# Mutating a nanobody against a mudskipper cystatin-B-like protein

The starting design was a 126-residue nanobody modelled against a cystatin-B-like protein from the mudskipper Boleophthalmus pectinirostris. All structures and effects described here were computed, not measured by experiment. Numbering runs sequentially along each chain, not by an antibody scheme.

Target: MGASVTTPHEITPLQFADEEVKTMCYSVKGQVEQKTGQKYDTFEAKSFKTQDLDHGTSYFITVQVGANEHVDMYVIKELSGQLIVQGVQEFKEPQS

Starting design: DVQLVESGGGLVQAGGSLRVSCAASGRTSEIMVTGWFRQAPGKEREFVAAINLILGKTYYADSVKGRFTISRDSAKNTVYLQMNSLKPEDTAVYYCAADYAGFILRIGSEDEYDYWGQGTQVTVSS

In silico complex, binder last:
């Protein structure tokens, strides 16, 4: 199936990151580090999904941040091209 | 708003299996993460498993890896926790929780979840 033409706002199938998504991901690295309190040796988009919005596009990006570590990042790209990081998810098991 | 209702708890023998369910209703299309937590008597509530409903990624506490599986049925707005090889220490009230929107930094941290169910009791006998 080429374009997914459905009821508004359907989320796309998983796609591997292209140069545009990798560039977008790296451009917000500093903002993400500030929010998570961590510095990342690697910050490379691997895969993503998108969802069209009235005011831009949501990107749901899996980002490699270490050899065996990933975070899931949620970014809105506004029609202007401005990138808004909506959230970052990482897992740490609570200390016992 | 979102309402979460757990079901499927009960009494099961050690080594047995049980599936608990978390049915969501209301504004469910904006839920990004659903997680399971459990609380045994006299203990703090602890993380069990979670699923990112957008990316399908799953997360497990070390204590349940290989024994528990979290999954979803998007048509029913329901998340499942299949619990296999159950042990007496798995006895607890199991709560589902959801993050509706916003920034969730630590998926295993209970205070980052906005919505909670009432819990379902799971008892594992020896």
């Amino acid at each position: 199936m080429g374009a997914s033409v459905t009821t508004p706002h359907e989320i796309t199938p998983l796609q591997f990151a292209d140069e545009e998504v990798k560039t977008m991901c790296y451009s917000v690295k500093g903002q993400v580090e500030q929010k998570t309190g961590q510095k990342y040796d690697t910050f490379e988009a691997k895969s993503f999904k998108t969802q069209d919005l009235d005011h831009g596009t949501s990107y749901f990006i899996t980002v490699q941040v270490g050899a065996n570590e990933h975070v899931d990042m949620y970014v809105i790209k506004e029609l202007s091209g401005q990138l808004i990081v909506q959230g970052v998810q990482e897992f740490k098991e609570p200390q016992s | 708003d979102v309402q979460l209702v757990e079901s499927g708890g009960g009494l099961v023998q050690a080594g047995g299996s049980l599936r608990v369910s978390c049915a969501a209703s209301g504004r469910t299309s904006e839920i990004m993460v659903t997680g399971w937590f459990r609380q045994a008597p006299g203990k703090e509530r602890e993380f069990v498993a979670a699923i990112n409903l957008i990316l399908g990624k799953t997360y497990y506490a070390d204590s349940v890896k290989g024994r528990f599986t979290i999954s979803r049925d998007s048509a029913k707005n329901t998340v499942y926790l299949q619990m296999n090889s159950l042990k007496p220490e798995d006895t607890a009230v199991y709560y589902c929780a959801a993050d509706y929107a916003g920034f969730i930094l630590r998926i295993g941290s209970e205070d980052e979840y906005d919505y909670w169910g009432q819990g379902t009791q799971v008892t594992v006998s020896s």

The nanobody's CDR2 lay across the target's strands at Lys49, Phe60 and Asp72. CDR3 ran between the target's helix, at Lys35 and Thr36, and its Gly87–Lys92 stretch, pairing backbone to backbone with Glu90. CDR1 touched target Tyr74, while the framework reached target Phe91, Glu93 and Pro94.

## Candidate 1: Lys57Asn and Leu105Thr

Swapping in Lys57Asn and Leu105Thr made a much stronger predicted binder. In CDR2, Lys57 had merely rested against target Asp72, whereas the shorter asparagine hydrogen-bonded to both Asp72 and Thr62. Binder Asn52 also gained a bond to that aspartate. In CDR3, Thr105 preserved leucine's contact with target Thr36 and its backbone pairing with Glu90. The richer polar network seemed the likelier cause, though neither mutation was tested alone. Both were carried forward.

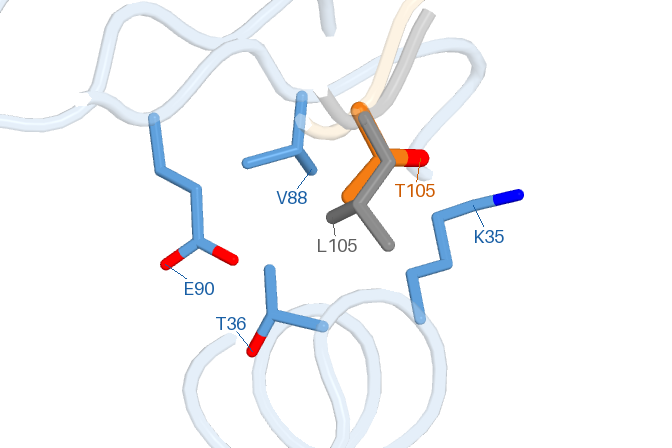
Leu105Thr near target Lys35, Thr36, Val88 and Glu90, with the old side chain gray, the new one orange and target residues blue. These views use one predicted model apiece and draw its polar contacts as dashes; a bond that most other predictions lack is treated as absent in the text.

## Candidate 2: Ile54Thr and Phe103Glu

The Ile54Thr, Phe103Glu variant gained predicted affinity over candidate 1. Thr54 gave up isoleucine's contact with target Ile11 but kept the backbone bond to Lys49 and the packing on Phe60. In CDR3, Phe103 had by now only grazed target Gln86, and glutamate found no steady partner. Binder Ile104 gained a backbone bond to target Gln89, and Asn52 settled against Asp72. The benefit may therefore have been indirect. With both mutations kept, this became the best design so far.

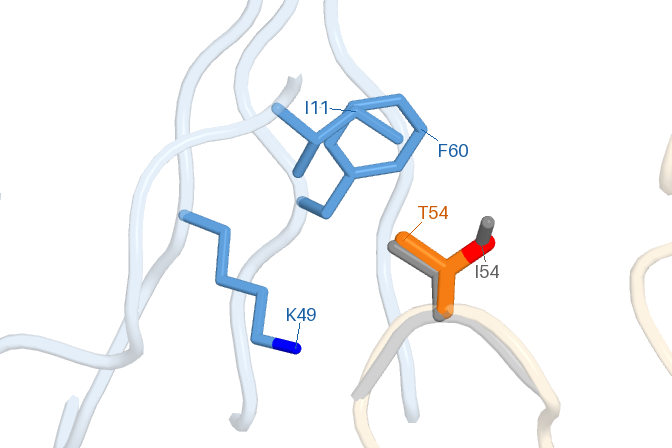
Ile54Thr beside target Ile11, Lys49 and Phe60.

## Candidate 3: Ile104Val and Thr105Met

For Ile104Val with Thr105Met, predicted binding was down against the best design so far. Val104 left target Gln89 for Lys35 and Thr36, while Met105 moved from Thr36 to Gln89 and added a backbone bond to Val88. Binder Gly102 and Ile104 had both held Gln89 through their backbones, and losing those bonds plausibly outweighed the new one. Candidate 2 stayed.

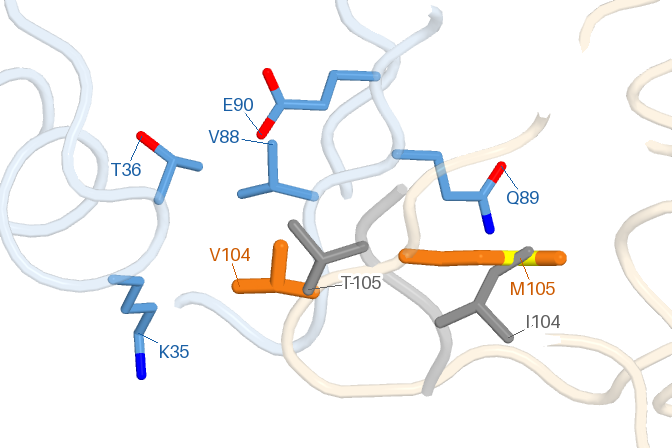
Thr105Met and Ile104Val with target Lys35, Thr36, Val88, Gln89 and Glu90.

## Candidate 4: Thr54Met and Leu55Pro

Given Thr54Met and Leu55Pro, expected binding was greatly diminished. No reliable complex emerged, so the new contacts were unknown. Both original residues had packed on target Phe60, with Leu55 also covering Asp72. Proline restricts the backbone and may have distorted this CDR2 turn, although the longer methionine could also have been responsible.

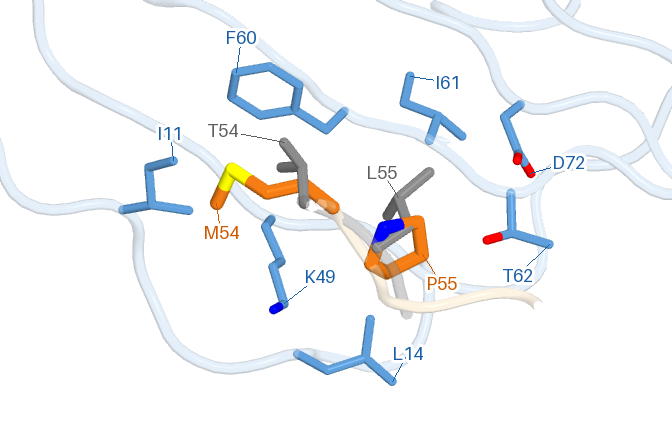
Leu55Pro and Thr54Met laid onto the earlier pose, near target Lys49, Phe60 and Asp72.

## Candidate 5: Asn57His and Ile104Val

Asn57His with Ile104Val came back with lower predicted affinity. Histidine still bonded to target Asp72 but only packed against Thr62, and binder Asn52 lost its hold on Asp72. Val104 kept the backbone bond to target Gln89 without isoleucine's packing. Both loops had loosened, so neither mutation could be singled out.

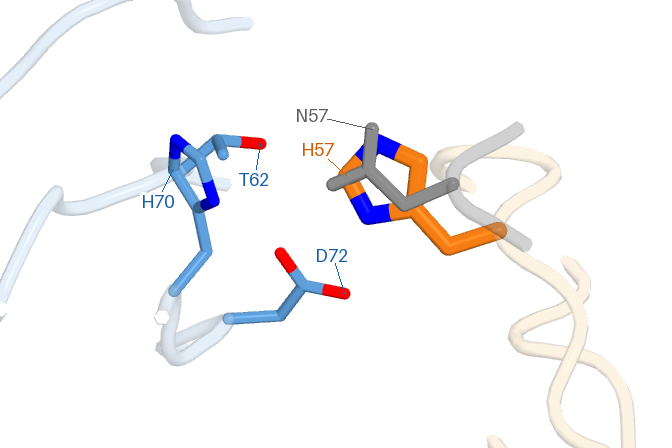
Asn57His with target Thr62, His70 and Asp72.

## Candidate 6: Asn52Val and Tyr59Ile

The prediction for Asn52Val and Tyr59Ile pointed to a large affinity loss. Both original CDR2 residues had hydrogen-bonded to target Asp72, and Tyr59 had also bonded to His70 and packed on Phe91. The variant could not be placed with confidence. Aliphatic side chains cannot make those bonds, and probably left the carboxylate short of partners.

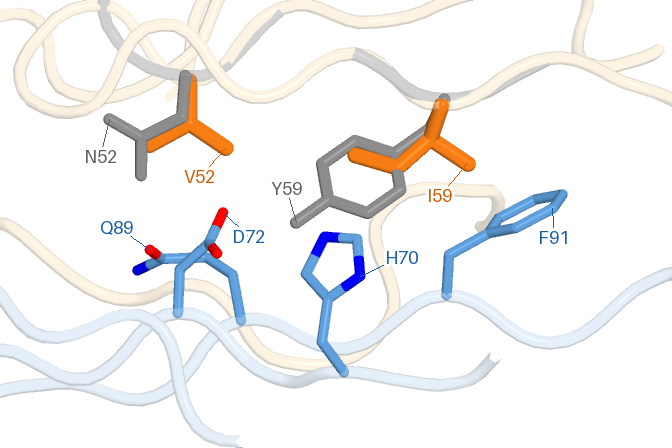
Tyr59Ile and Asn52Val laid onto the earlier pose, with target His70, Asp72, Gln89 and Phe91.

## Candidate 7: Asn57Glu and Arg106Glu

Introducing Asn57Glu and Arg106Glu left a far weaker predicted binder, without a trustworthy pose. Asn57 had bonded to target Asp72, and Arg106 in CDR3 had brushed target Glu90. Each mutation thus put a negative charge near an acidic residue, making repulsion a reasonable inference.

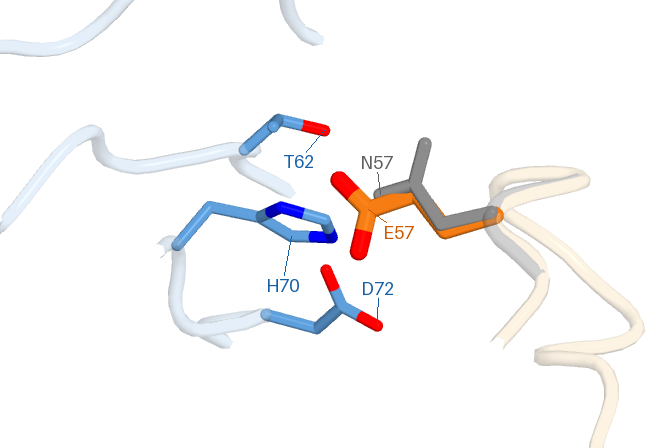
Asn57Glu laid onto the earlier pose, with target Thr62, His70 and Asp72.

## Candidate 8: Ile104Thr and Gly108Ser

The Ile104Thr, Gly108Ser variant lost much predicted affinity. The smaller, polar Thr104 only skimmed target Val88 and Gln89, giving up isoleucine's packing and backbone bond. Further along CDR3, Ser108 packed on target Phe91, which glycine had hardly reached, and bonded to the Lys92 backbone. Those additions apparently did not compensate.

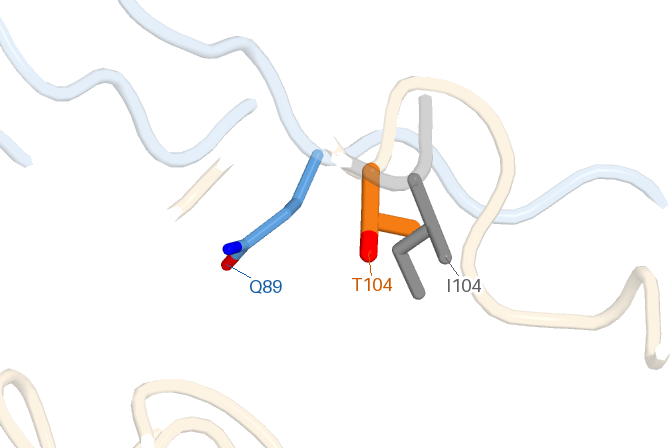
Ile104Thr beside target Gln89.

## Candidate 9: Tyr59Val and Gly108Arg

For Tyr59Val with Gly108Arg, computed binding was sharply down. Valine still touched target Phe91 but, lacking tyrosine's reach and hydroxyl, lost the bonds to His70 and Asp72. Arg108 made only glancing contact with target Lys92, Glu93 and Pro94, and framework Phe47 came off Phe91. Hydrophobic contact alone seemed insufficient at binder position 59.

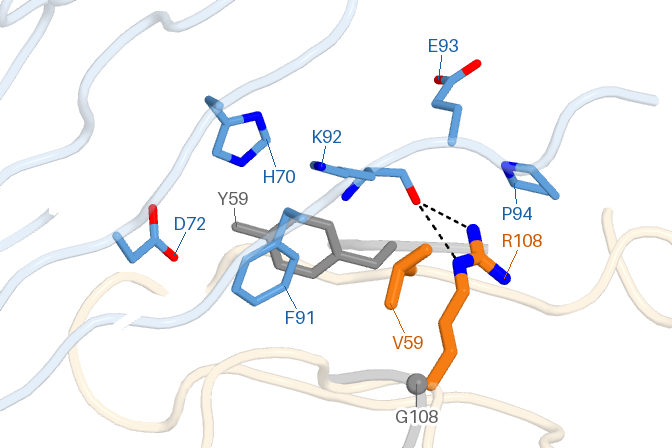
Tyr59Val and Gly108Arg with target His70, Asp72 and Phe91 through Pro94.

## Candidate 10: Gly102Glu and Arg106Ser

With Gly102Glu and Arg106Ser, expected binding was much diminished. Gly102's backbone bond to target Gln89 gave way to faint contacts with Gln86 and Gly87. Binder Ile104 lost its own Gln89 bond and leaned toward the target's helix. Ser106 remained as peripheral as arginine, so disruption at position 102 was the likelier explanation.

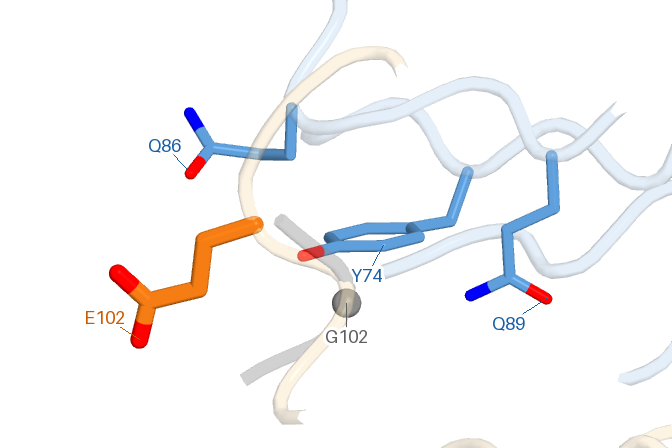
Gly102Glu with target Tyr74, Gln86 and Gln89.

## Candidate 11: Val33Leu and Asn52Ala

Val33Leu with Asn52Ala returned a far lower predicted affinity. In CDR1, leucine scarcely met target Gln89, where valine had packed, and Ala52 could not replace asparagine's bond to target Asp72. CDR3 also lost both backbone bonds to Gln89. A new salt bridge from binder Glu103 to target Lys35 did not rescue the design.

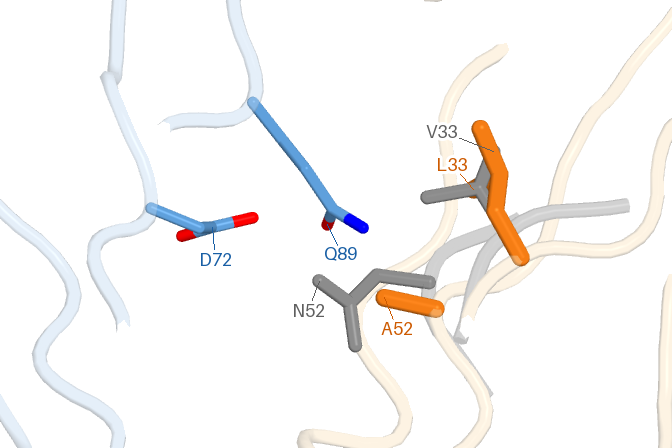
Asn52Ala and Val33Leu with target Asp72 and Gln89.

## Candidate 12: Asn52Asp and Thr105Asp

The prediction for Asn52Asp and Thr105Asp indicated a severe affinity loss, and no dependable pose was found. Asp52 replaced a hydrogen-bond donor to target Asp72 with a like charge. Asp105 brought another carboxylate to where threonine had packed on target Thr36 and paired with the Glu90 backbone. Either could have been unfavorable.

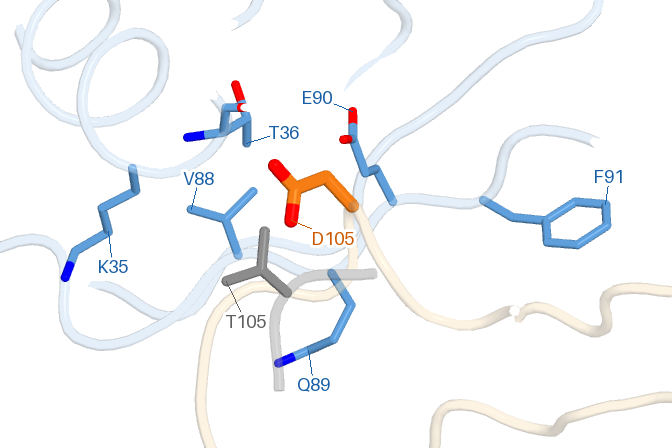
Thr105Asp laid onto the earlier pose, near target Thr36, Val88 and Glu90.

## Candidate 13: Thr54Gly and Asn57Lys

Swapping in Thr54Gly and Asn57Lys gave a much weaker predicted binder whose placement was unresolved. Glycine removed the side chain that had rested on target Phe60 and may have made CDR2 too flexible. Lysine restored the starting residue, which had not hydrogen-bonded to target Thr62 or Asp72 despite its positive charge.

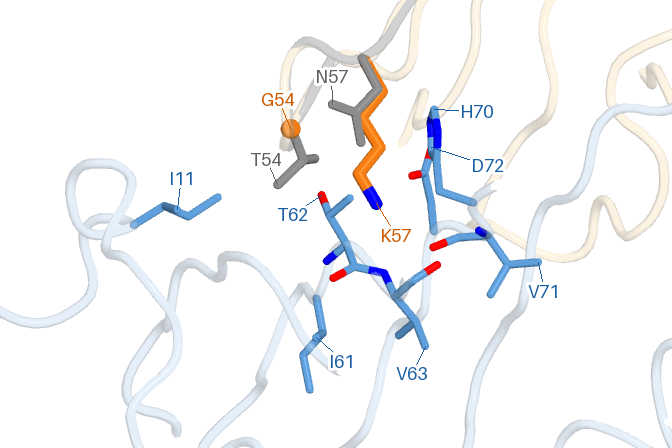
Asn57Lys and Thr54Gly laid onto the earlier pose, near target Ile11, Thr62 and Asp72.

## Candidate 14: Asn57Val and Ile104Val

The Asn57Val, Ile104Val variant lost predicted affinity heavily and had no convincing pose. Val57 could not supply asparagine's bonds to target Thr62 and Asp72, while Val104 shortened the side chain facing Gln89. Val104 had appeared in two milder losses, which suggested that removing polarity at position 57 mattered here.

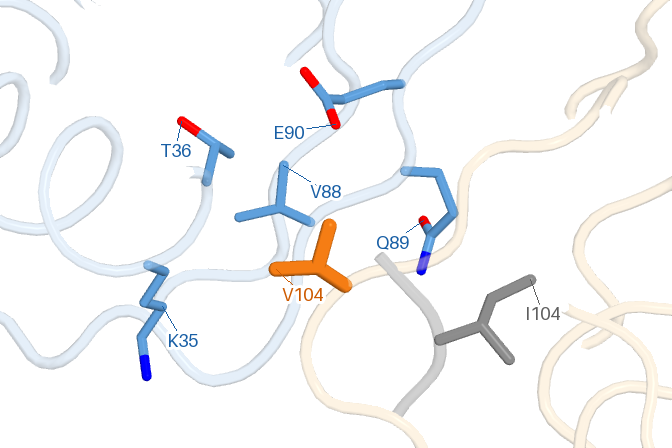
Ile104Val with target Lys35, Thr36, Val88, Gln89 and Glu90.

## Candidate 15: Ile107Val and Gly108Asp

For Ile107Val with Gly108Asp, modelled binding was far down. Val107 kept the backbone pairing with target Glu90 and the packing on Gln89 and Phe91, losing only its packing on Glu90. Asp108 now lay against Phe91, and framework Asp62 lost its backbone bond to target Glu93. These modest changes did not explain so large a drop.

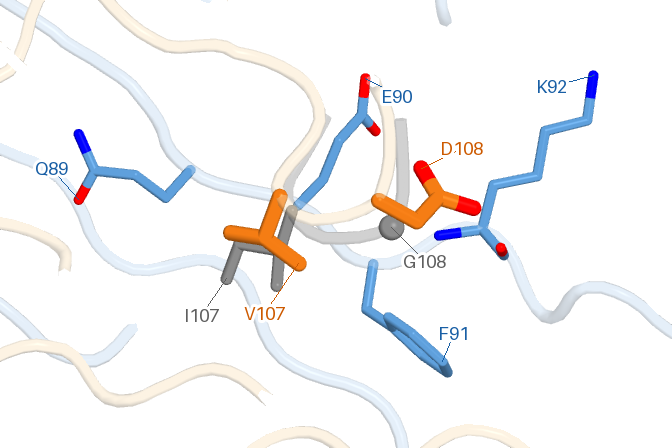
Ile107Val and Gly108Asp with target Gln89, Glu90, Phe91 and Lys92.

## Candidate 16: Ile107Trp and Gly108Ala

Given Ile107Trp and Gly108Ala, expected binding was far poorer. Tryptophan retained isoleucine's target partners, but the nanobody shifted. Ala108 grazed target Glu93 instead of Phe91, and framework Asp62 lost contact with Glu93. The bulky indole may have forced the move, though every candidate that replaced Gly108 had fared badly.

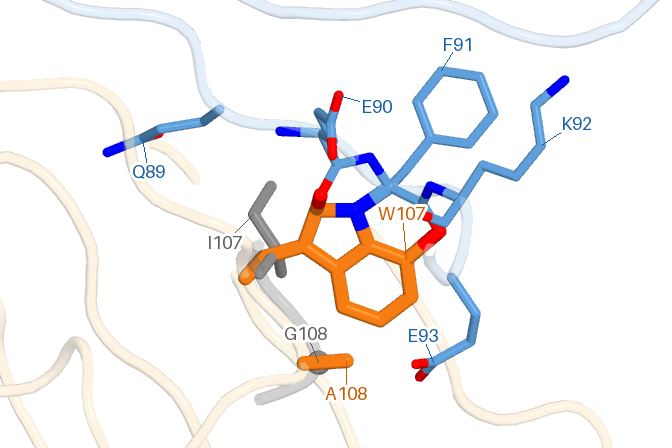
Ile107Trp and Gly108Ala with target Gln89 through Glu93.

## Candidate 17: Thr54Trp and Asn57Glu

Thr54Trp with Asn57Glu came back with greatly reduced predicted affinity and no credible pose. Tryptophan may have crowded threonine's site by target Lys49 and Phe60. Glutamate again replaced a hydrogen-bond donor to target Asp72 with a like charge, the feature shared with candidate 7.

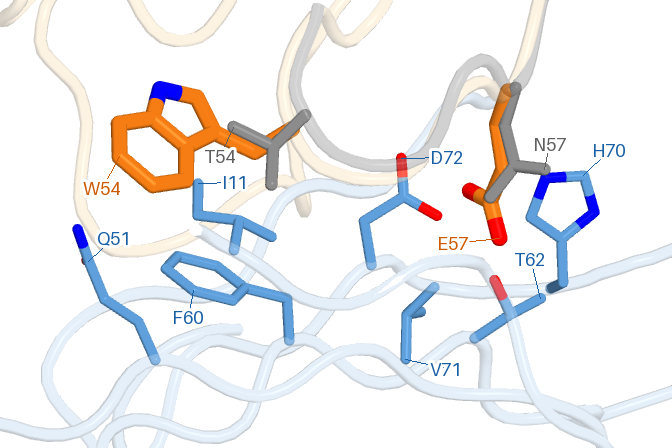
Thr54Trp and Asn57Glu laid onto the earlier pose, near target Phe60, Thr62 and Asp72.

## Candidate 18: Tyr59Pro and Gly102Ser

The prediction for Tyr59Pro and Gly102Ser signalled a large affinity loss, with the pose undetermined. Proline removed the phenol that had spanned target His70, Asp72 and Phe91, and could have strained the binder's strand. Serine added a side chain where glycine's backbone had bonded to target Gln89. Their separate effects were unknown.

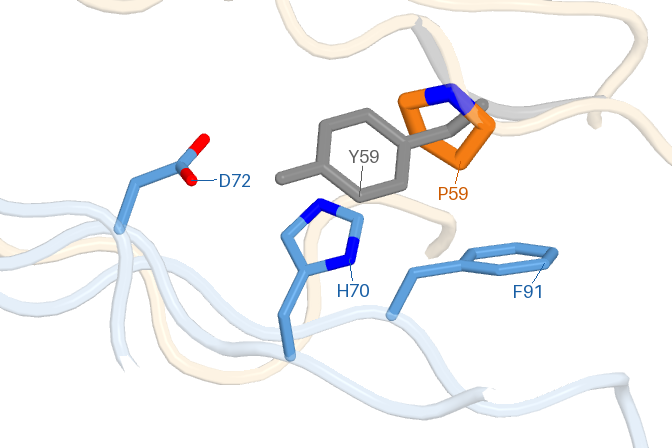
Tyr59Pro laid onto the earlier pose, with target His70, Asp72 and Phe91.

## What this target wants

Candidate 2 was the best overall, carrying Ile54Thr, Lys57Asn, Phe103Glu and Leu105Thr. It was predicted to bind far better than the start, with a moderately confident interface.

Final design: DVQLVESGGGLVQAGGSLRVSCAASGRTSEIMVTGWFRQAPGKEREFVAAINLTLGNTYYADSVKGRFTISRDSAKNTVYLQMNSLKPEDTAVYYCAADYAGEITRIGSEDEYDYWGQGTQVTVSS

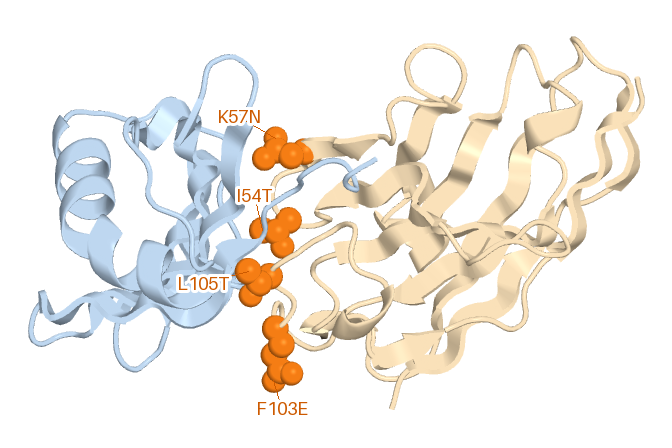
The final complex, with the target pale blue, the binder pale orange and side chains differing from the start as orange spheres.

The predictions favored neutral hydrogen-bond donors around target Asp72: binder Asn52, Asn57 and Tyr59, the last two also reaching target Thr62 and His70, respectively. Beside them, a compact Thr54 and a hydrophobic Leu55 covered target Phe60.

In CDR3, they favored backbone bonds from Gly102 and Ile104 to target Gln89, and from Thr105 and Ile107 to target Glu90. Isoleucine packed well at 104 and 107, the best design retained glycine at 108, and position 103 did not need an aromatic ring.

Because mutations came in pairs, individual preferences remained inferences. The predictions argued against acidic or aliphatic replacements for the donors around target Asp72, proline in CDR2, tryptophan at binder positions 54 or 107, and new contacts gained at the expense of the bonds to target Gln89.